# Fitting a minibinder to a HAD family hydrolase

The surface our binder covers is mostly helical, a stretch of small nonpolar side chains flanked by arginines. It belongs to the target, a HAD family hydrolase from Micromonospora, and the 93-residue minibinder lays its first two helices across it. Every structure and outcome here is computed, reflecting the predicted quality of the interface with no experiment behind it.

Target sequence: MTIRRAPRGAVVFDCDNTLVATLGAWERAYTALFAGCGRVFDPAVHLGGLVGMPLEPLGRALVTLLDRPGEHTALSARMVALLTANETRPMPYAVELIAALHGTRPLAVVSNTPRVIVRHYLTAVGLAQAFDAVLGCDDVAAPKPAPDVYRAACAILGVDPADAVAVEDCPSGLAAATRAGLFVVRVGATAVPADLAVANLGDPTLWRALGVPTAQS

Starting binder: GDDDDDDDDDEEEREAREAMEFDLEELKGLLKLFKNADDPEDKKQLFKMIKEIFKFAAKSKNDDLKEEFKEEFIELVKEILDDDELDIAKEII

Computed backbone of the complex, before any changes:
């Protein structure tokens, strides 16, 4: 059995539910926001239309859902405040994998979330200093699934996208990385095609593909 | 106080204070992000967000509670931000 070798020029990570376990923080933030408007947040009804949405379009979607015309900037700002109030944890093996990669090649984080929130999350899990570039939705004209943020990250890192690896958990990010021409690693259960699929960041197949020693087991 | 003016006024005041405390917690979170941001564009974005939340929260309050909200916000700014950043409260209010 032959393991396809990933390019070694750089690794560009998604943040939410790839490096940092943020789903709970988002759901708690939505719950609090809806409650402040006299409404009940129901993940089964509301969450699907909001997942992966950049902050500004999210504010406009929330105006519609909550019937709050004219309040999109206030609602977006309140989501930032609520997201920063919630505890977060690293995704399993995220700290270990970043430690194994740091110093071997350039690393970046890219997200449909504003850069200030991404930096907050990375700080909270002890990864703030591990990356050569951190980009949020506010750094590019078009958010995921457009390729812009992956292309921008590669440009900052000085690496051709074909020589970089993307690590992503969601359809919009997988599409963005594919369109940008990176080698795409899919983490988790999403059925979107990728060059390599793993259940989590500790998968020995991923570590071998990246050419780093597997975590001690 | 005296309890003849009763349940509705006391409950309404309690609810308004709970809402103010919630608003202040949101502002506190953004002020901490503002303090810790190194990038001037991040600070500019956070300033706009803090101003939006403050304005929206203040608009929903009666005159007495609005003054208390302003005073509490100034105290949060003093607690969280460096001395050379304290003028931000004046700009927002």
């Amino acid at each position: 059995m032959t393991i396809r070798r990933a390019p070694r020029g750089a690794v560009v990570f998604d943040c939410d539910n790839t490096l940092v376990a943020t789903l709970g923080a988002w759901e708690r933030a939505y719950t609090a926001l809806f409650a402040g408007c006299g409404r009940v947040f129901d993940p089964a009804v509301h969450l699907g239309g909001l997942v992966g949405m950049p902050l500004e379009p999210l504010g406009r979607a929330l105006v519609t859902l909550l019937d709050r015309p004219g309040e999109h900037t206030a609602l977006s700002a309140r989501m930032v405040a609520l997201l920063t109030a919630n505890e977060t944890r690293p995704m399993p093996y995220a700290v270990e994998l970043i430690a194994a990669l740091h110093g071997t090649r350039p690393l970046a984080v890219v997200s449909n979330t504003p850069r200030v929130i991404v930096r907050h999350y990375l700080t909270a899990v002890g990864l703030a200093q591990a990356f050569d570039a951190v980009l949020g939705c506010d750094d590019v004209a078009a958010p995921k699934p457009a390729p812009d943020v992956y292309r921008a990250a590669c440009a900052i890192l000085g690496v051709d996208p074909a020589d970089a690896v993307a690590v992503e958990d969601c359809p919009s990010g997988l599409a963005a990385a594919t369109r940008a021409g990176l080698f795409v690693v899919r983490v988790g259960a999403t059925a979107v095609p990728a060059d390599l699929a793993v259940a989590n960041l500790g998968d020995p197949t991923l570590w071998r593909a990246l050419g780093v020693p597997t975590a001690q087991s | 106080g005296d309890d003849d003016d009763d349940d509705d006024d006391d409950e309404e005041e309690r609810e308004a204070r709970e809402a103010m405390e919630f608003d202040l917690e949101e502002l506190k979170g953004l002020l901490k992000l503002f303090k810790n941001a190194d990038d001037p564009e991040d600070k500019k974005q956070l300033f706009k967000m803090i101003k939006e939340i403050f304005k929206f929260a203040a608009k929903s309050k009666n005159d007495d509670l609005k003054e208390e909200f302003k005073e509490e916000f100034i105290e949060l700014v003093k607690e969280i931000l460096d001395d050379d950043e304290l003028d931000i409260a004046k700009e927002i209010i």

Every change is made in the binder, and each variant is compared with the current lead, the best design so far.

## 1. D to S at position 42

Should we prioritize D to S at position 42? No, predicted binding falls. On the binder's second helix, D42 forms a salt bridge with target R115 and rests against V116, although it also lies near the target's like-charged D138. With serine, the binder has no reliable placement, so losing the bridge is only a possible cause.

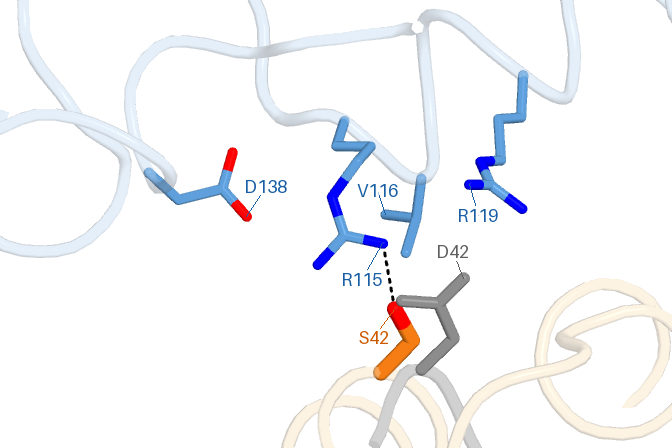
D to S at position 42, with the old side chain gray, the new one orange, and target R115, V116, R119 and D138 blue. Dashes in these pictures mark polar contacts in a single prediction; a bond that most other predictions lack is treated as absent in the text.

## 2. E to W at position 26

Does E to W at position 26 damage binding? It does, and the predicted loss is large. E26, on the binder's first helix, lies against target R78 and A81 and pairs with the arginine's charge. The tryptophan variant cannot be positioned with confidence, perhaps because its broad, rigid ring needs too much room.

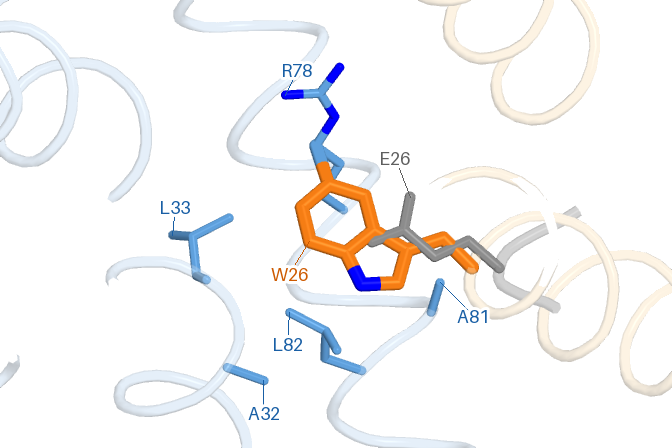
E to W at position 26, near target R78, A81 and L82.

## 3. L to I at position 46

Which way does binding move with L to I at position 46? In the prediction, it stays about flat. Both isomers reach target V116 from the second helix, and apparently either branching pattern covers the valine adequately. The current lead keeps its leucine.

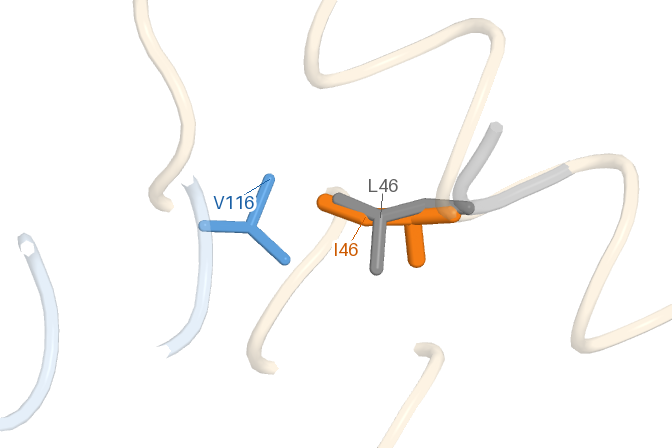
L to I at position 46, beside target V116.

## 4. L to F at position 46

Would L to F at position 46 help or hurt? It is predicted to hurt. Phenylalanine meets target V116 as leucine does, so the contacts leave the loss unexplained. A flat ring may fit here less comfortably than a branched chain.

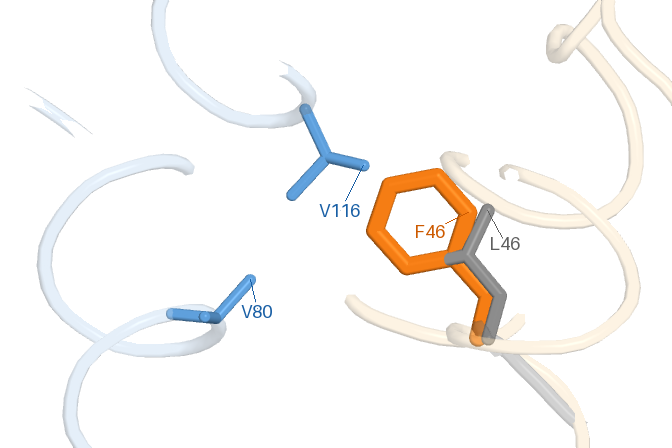
L to F at position 46, with target V80 and V116.

## 5. E to S at position 26

What should we expect from E to S at position 26? Binding is predicted to improve. Serine gives up the salt bridge to target R78 and only grazes that residue and A81, while binder F22 now settles against R78. That new contact may outweigh the bridge, since charge pairs exposed to water often contribute little. This variant becomes the current lead.

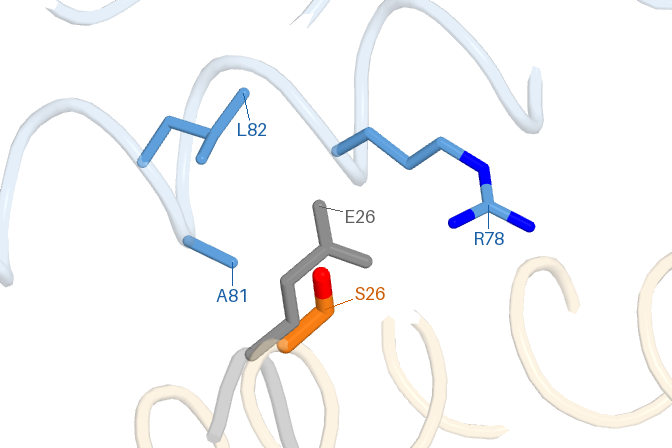
E to S at position 26, alongside target R78, A81 and L82.

## 6. I to V at position 80

Does I to V at position 80 deserve priority? Not particularly, as computed binding is about the same. Neither side chain makes lasting contact with the target from this spot on the third helix, which probably explains why removing one carbon matters so little. The isoleucine stays.

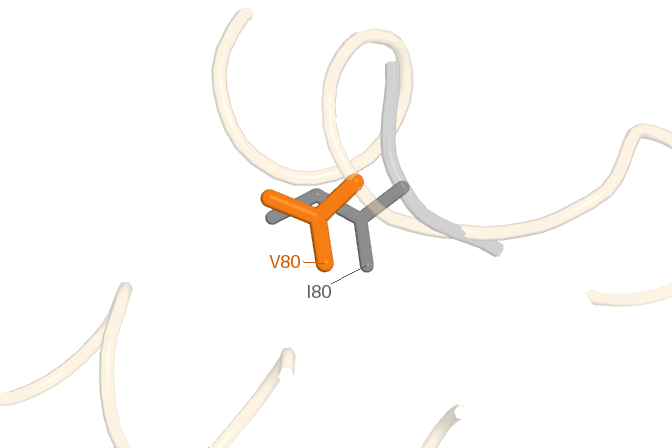
I to V at position 80, with no target residue close enough to draw.

## 7. D to N at position 42, F to Y at position 56

Is binding harmed by D to N at position 42 together with F to Y at position 56? Yes, predicted binding suffers badly. In the current lead, D42 bridges to target R115 and R119, while binder F56, on the second helix, leans on target E71 and A74. Asparagine removes a charge and tyrosine adds a hydroxyl. No dependable complex emerges, and we cannot divide the blame between them.

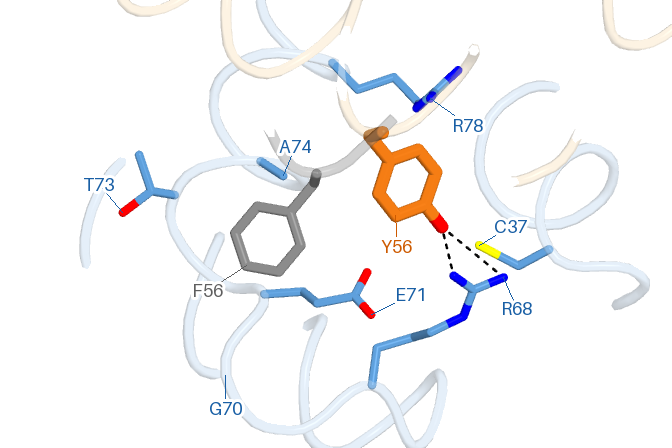
F to Y at position 56, among target residues including E71, T73, A74 and R78.

## 8. D to R at position 42, I to V at position 53

Where does binding go with D to R at position 42 and I to V at position 53? Steeply downward, says the prediction. Arginine could repel target R115 and R119, the aspartate's partners, and valine shortens a second-helix side chain that covers target A77 and R78. Either might matter, but the changes come together and the binder's placement is uncertain.

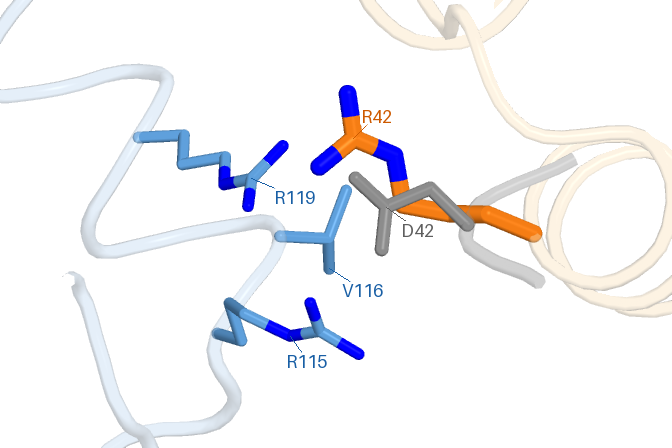
D to R at position 42, with target R115, V116 and R119.

## 9. L to M at position 46, E to L at position 52

Would L to M at position 46 with E to L at position 52 help or hurt? The pair hurts modelled binding greatly. Methionine brings a more flexible chain to the spot facing target V116, and leucine cannot make the side-chain hydrogen bond that glutamate can offer target T73. With no trustworthy arrangement to inspect, the cause remains open.

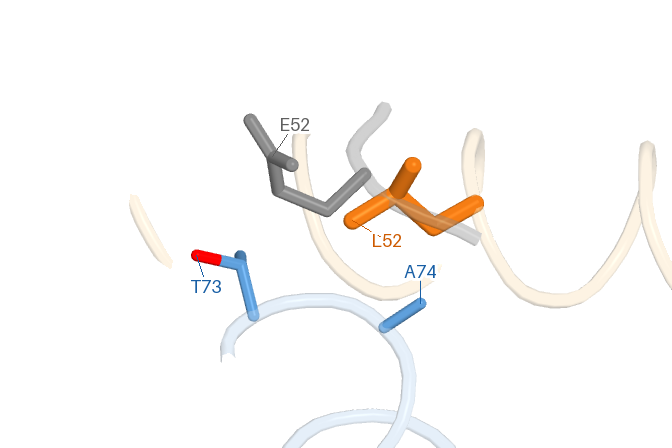
E to L at position 52, near target T73 and A74.

## 10. D to G at position 42, E to A at position 52

What is the expected outcome of D to G at position 42 and E to A at position 52? Predicted binding is roughly unchanged. Glycine loses the bridges to target R115 and R119 and scarcely brushes V116. Alanine still touches target T73, without the hydrogen bond. These polar links seem dispensable in this pairing, so charge alone cannot readily explain the earlier losses involving position 42. Neither change is carried forward.

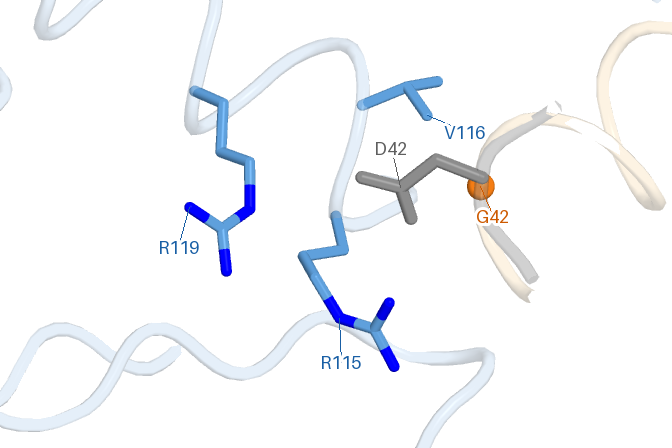
D to G at position 42, beside target R115, V116 and R119.

## 11. L to F at position 33

Should L to F at position 33 be among the first binders we make? No, binding is expected to fall. Both side chains reach from the first helix to target T84 and H120. The unchanged partners offer no explanation, though the larger ring may sit awkwardly.

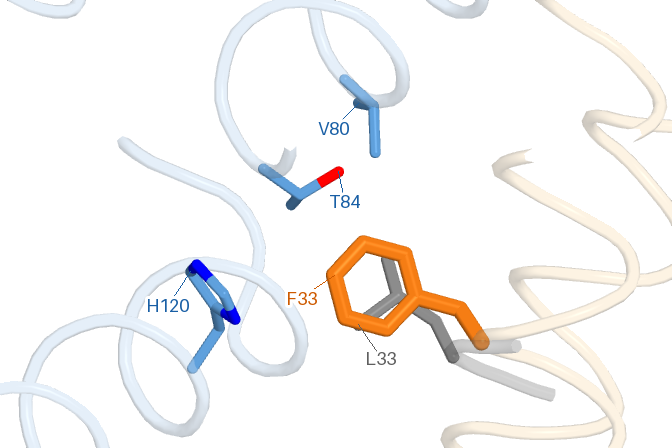
L to F at position 33, with target V80, T84 and H120.

## 12. G to L at position 29

Does G to L at position 29 damage binding? It doesn't; predicted binding improves greatly. Glycine has no steady hold on the target, whereas leucine extends from the first helix onto target A81 and A85. Burying those methyl groups plausibly helps, as may leucine's stronger preference for a helix. The current lead now carries S26 and L29.

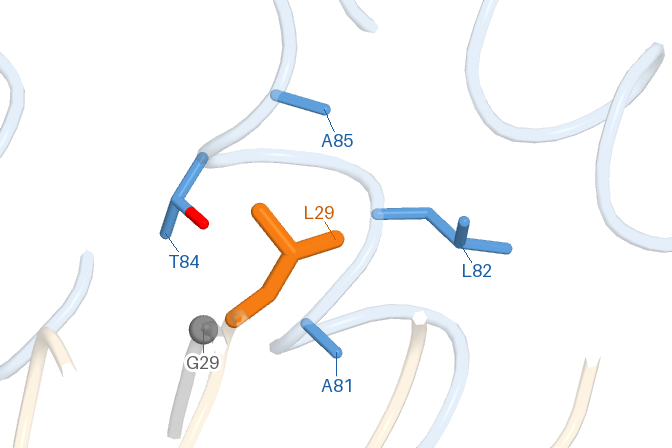
G to L at position 29, near target A81, L82, T84 and A85.

## 13. M to Q at position 49

In which direction does M to Q at position 49 take binding? Far downward, by prediction. Glutamine keeps methionine's contacts from the second helix to target A77 and V80. The likely trouble is chemical, because an amide sheds water at a cost and these nonpolar side chains offer no hydrogen bonds in return.

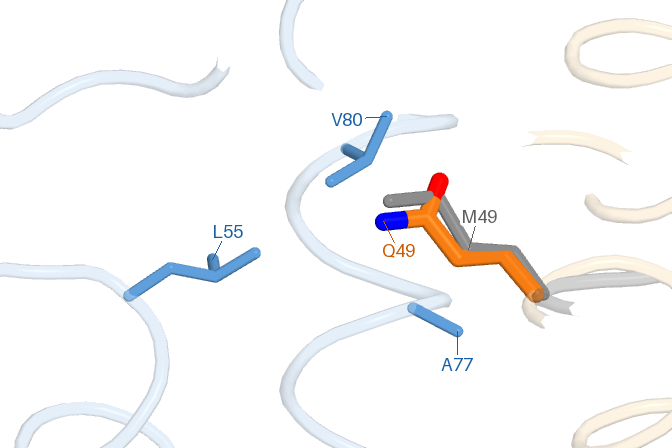
M to Q at position 49, with target L55, A77 and V80.

## 14. L to F at position 30

Is L to F at position 30 a help or a hindrance? It is a severe hindrance to computed binding. Binder L30, on the first helix, nestles against target V80 and A81. The phenylalanine variant finds no convincing fit, suggesting that this close approach leaves little space for a ring.

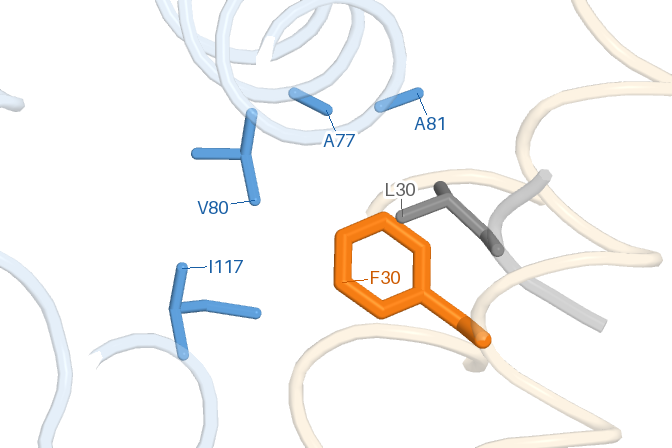
L to F at position 30, among target A77, V80, A81 and I117.

## 15. S to W at position 26

What do we expect of S to W at position 26? Predicted binding is greatly diminished. Serine only skims target R78 and A81, yet tryptophan again leaves the binder's placement unresolved. This time there is no salt bridge to lose at that position, which strengthens the case that bulk or shape is responsible.

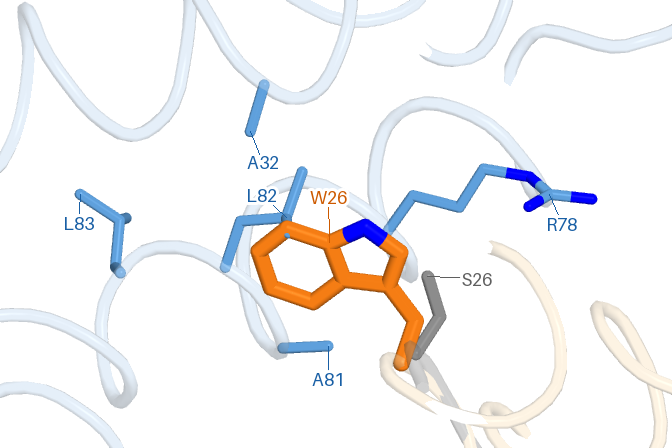
S to W at position 26, laid onto the earlier design's pose, near target R78, A81 and L82.

## 16. S to L at position 26, M to Y at position 49

Should we prioritize S to L at position 26 combined with M to Y at position 49? Yes, predicted binding rises. Leucine turns serine's glancing touch on target R78 and A81 into packing and adds L82. Tyrosine retains target A77 and V80 and also reaches L55. Meanwhile, binder F22 leaves target R78, and binder L33 leaves target T84 and H120. The new nonpolar contacts may outweigh those losses, though neither change can be credited alone. Both are kept.

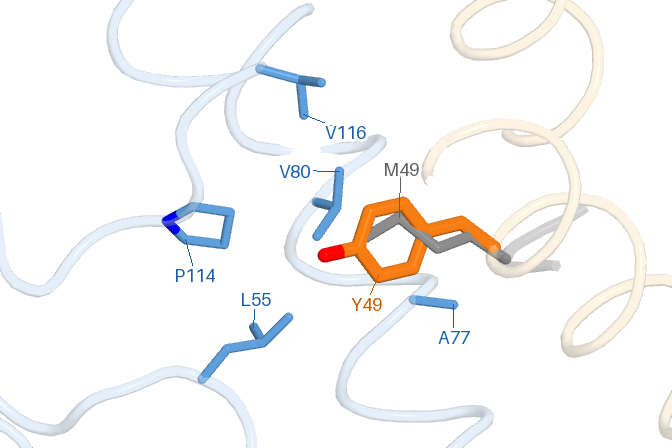
M to Y at position 49, with target L55, A77, V80, P114 and V116.

## What does this target want from a binder?

The best design is this last variant, carrying L26, L29 and Y49. Its modelled interface is confident, and it is predicted to bind far better than the start.

Final binder: GDDDDDDDDDEEEREAREAMEFDLELLKLLLKLFKNADDPEDKKQLFKYIKEIFKFAAKSKNDDLKEEFKEEFIELVKEILDDDELDIAKEII

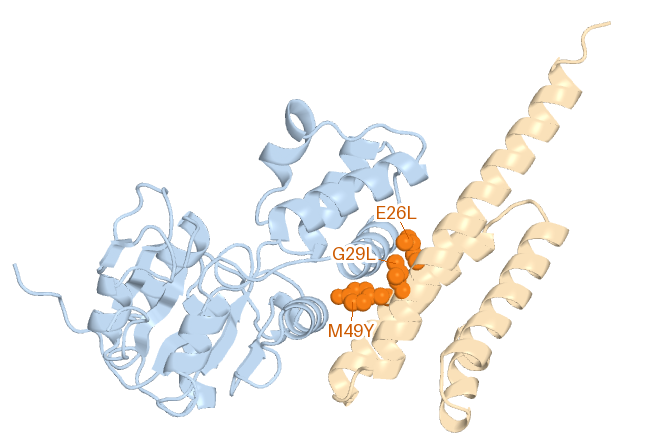
The final complex, with the target pale blue, the binder pale orange, and side chains that differ from the start as orange spheres.

The predictions favor nonpolar coverage of the target from A77 to A85. On the binder's first helix, that means leucines at positions 26, 29 and 30, with the clearest gain at 29. Nearby, binder F22 ends up against target A32, L33, G36 and L82. On the second helix, they favor leucine or isoleucine at 46 and a largely nonpolar side chain at 49, either methionine or, alongside L26, tyrosine. Binder I53 and F56 extend the packing, though neither is varied alone.

Polar contacts border this core, joining binder D23 to target R78, D39 to target R119, D42 to target R115 and R119, and E52 to target T73. Aspartate remains a reasonable choice at 42, although glycine is tolerated there together with alanine at 52.

The predictions disfavor tryptophan at 26, phenylalanine at 30, 33 or 46, serine at 42 and glutamine at 49. Added hydrophobic surface appears to pay only where its shape suits the space available.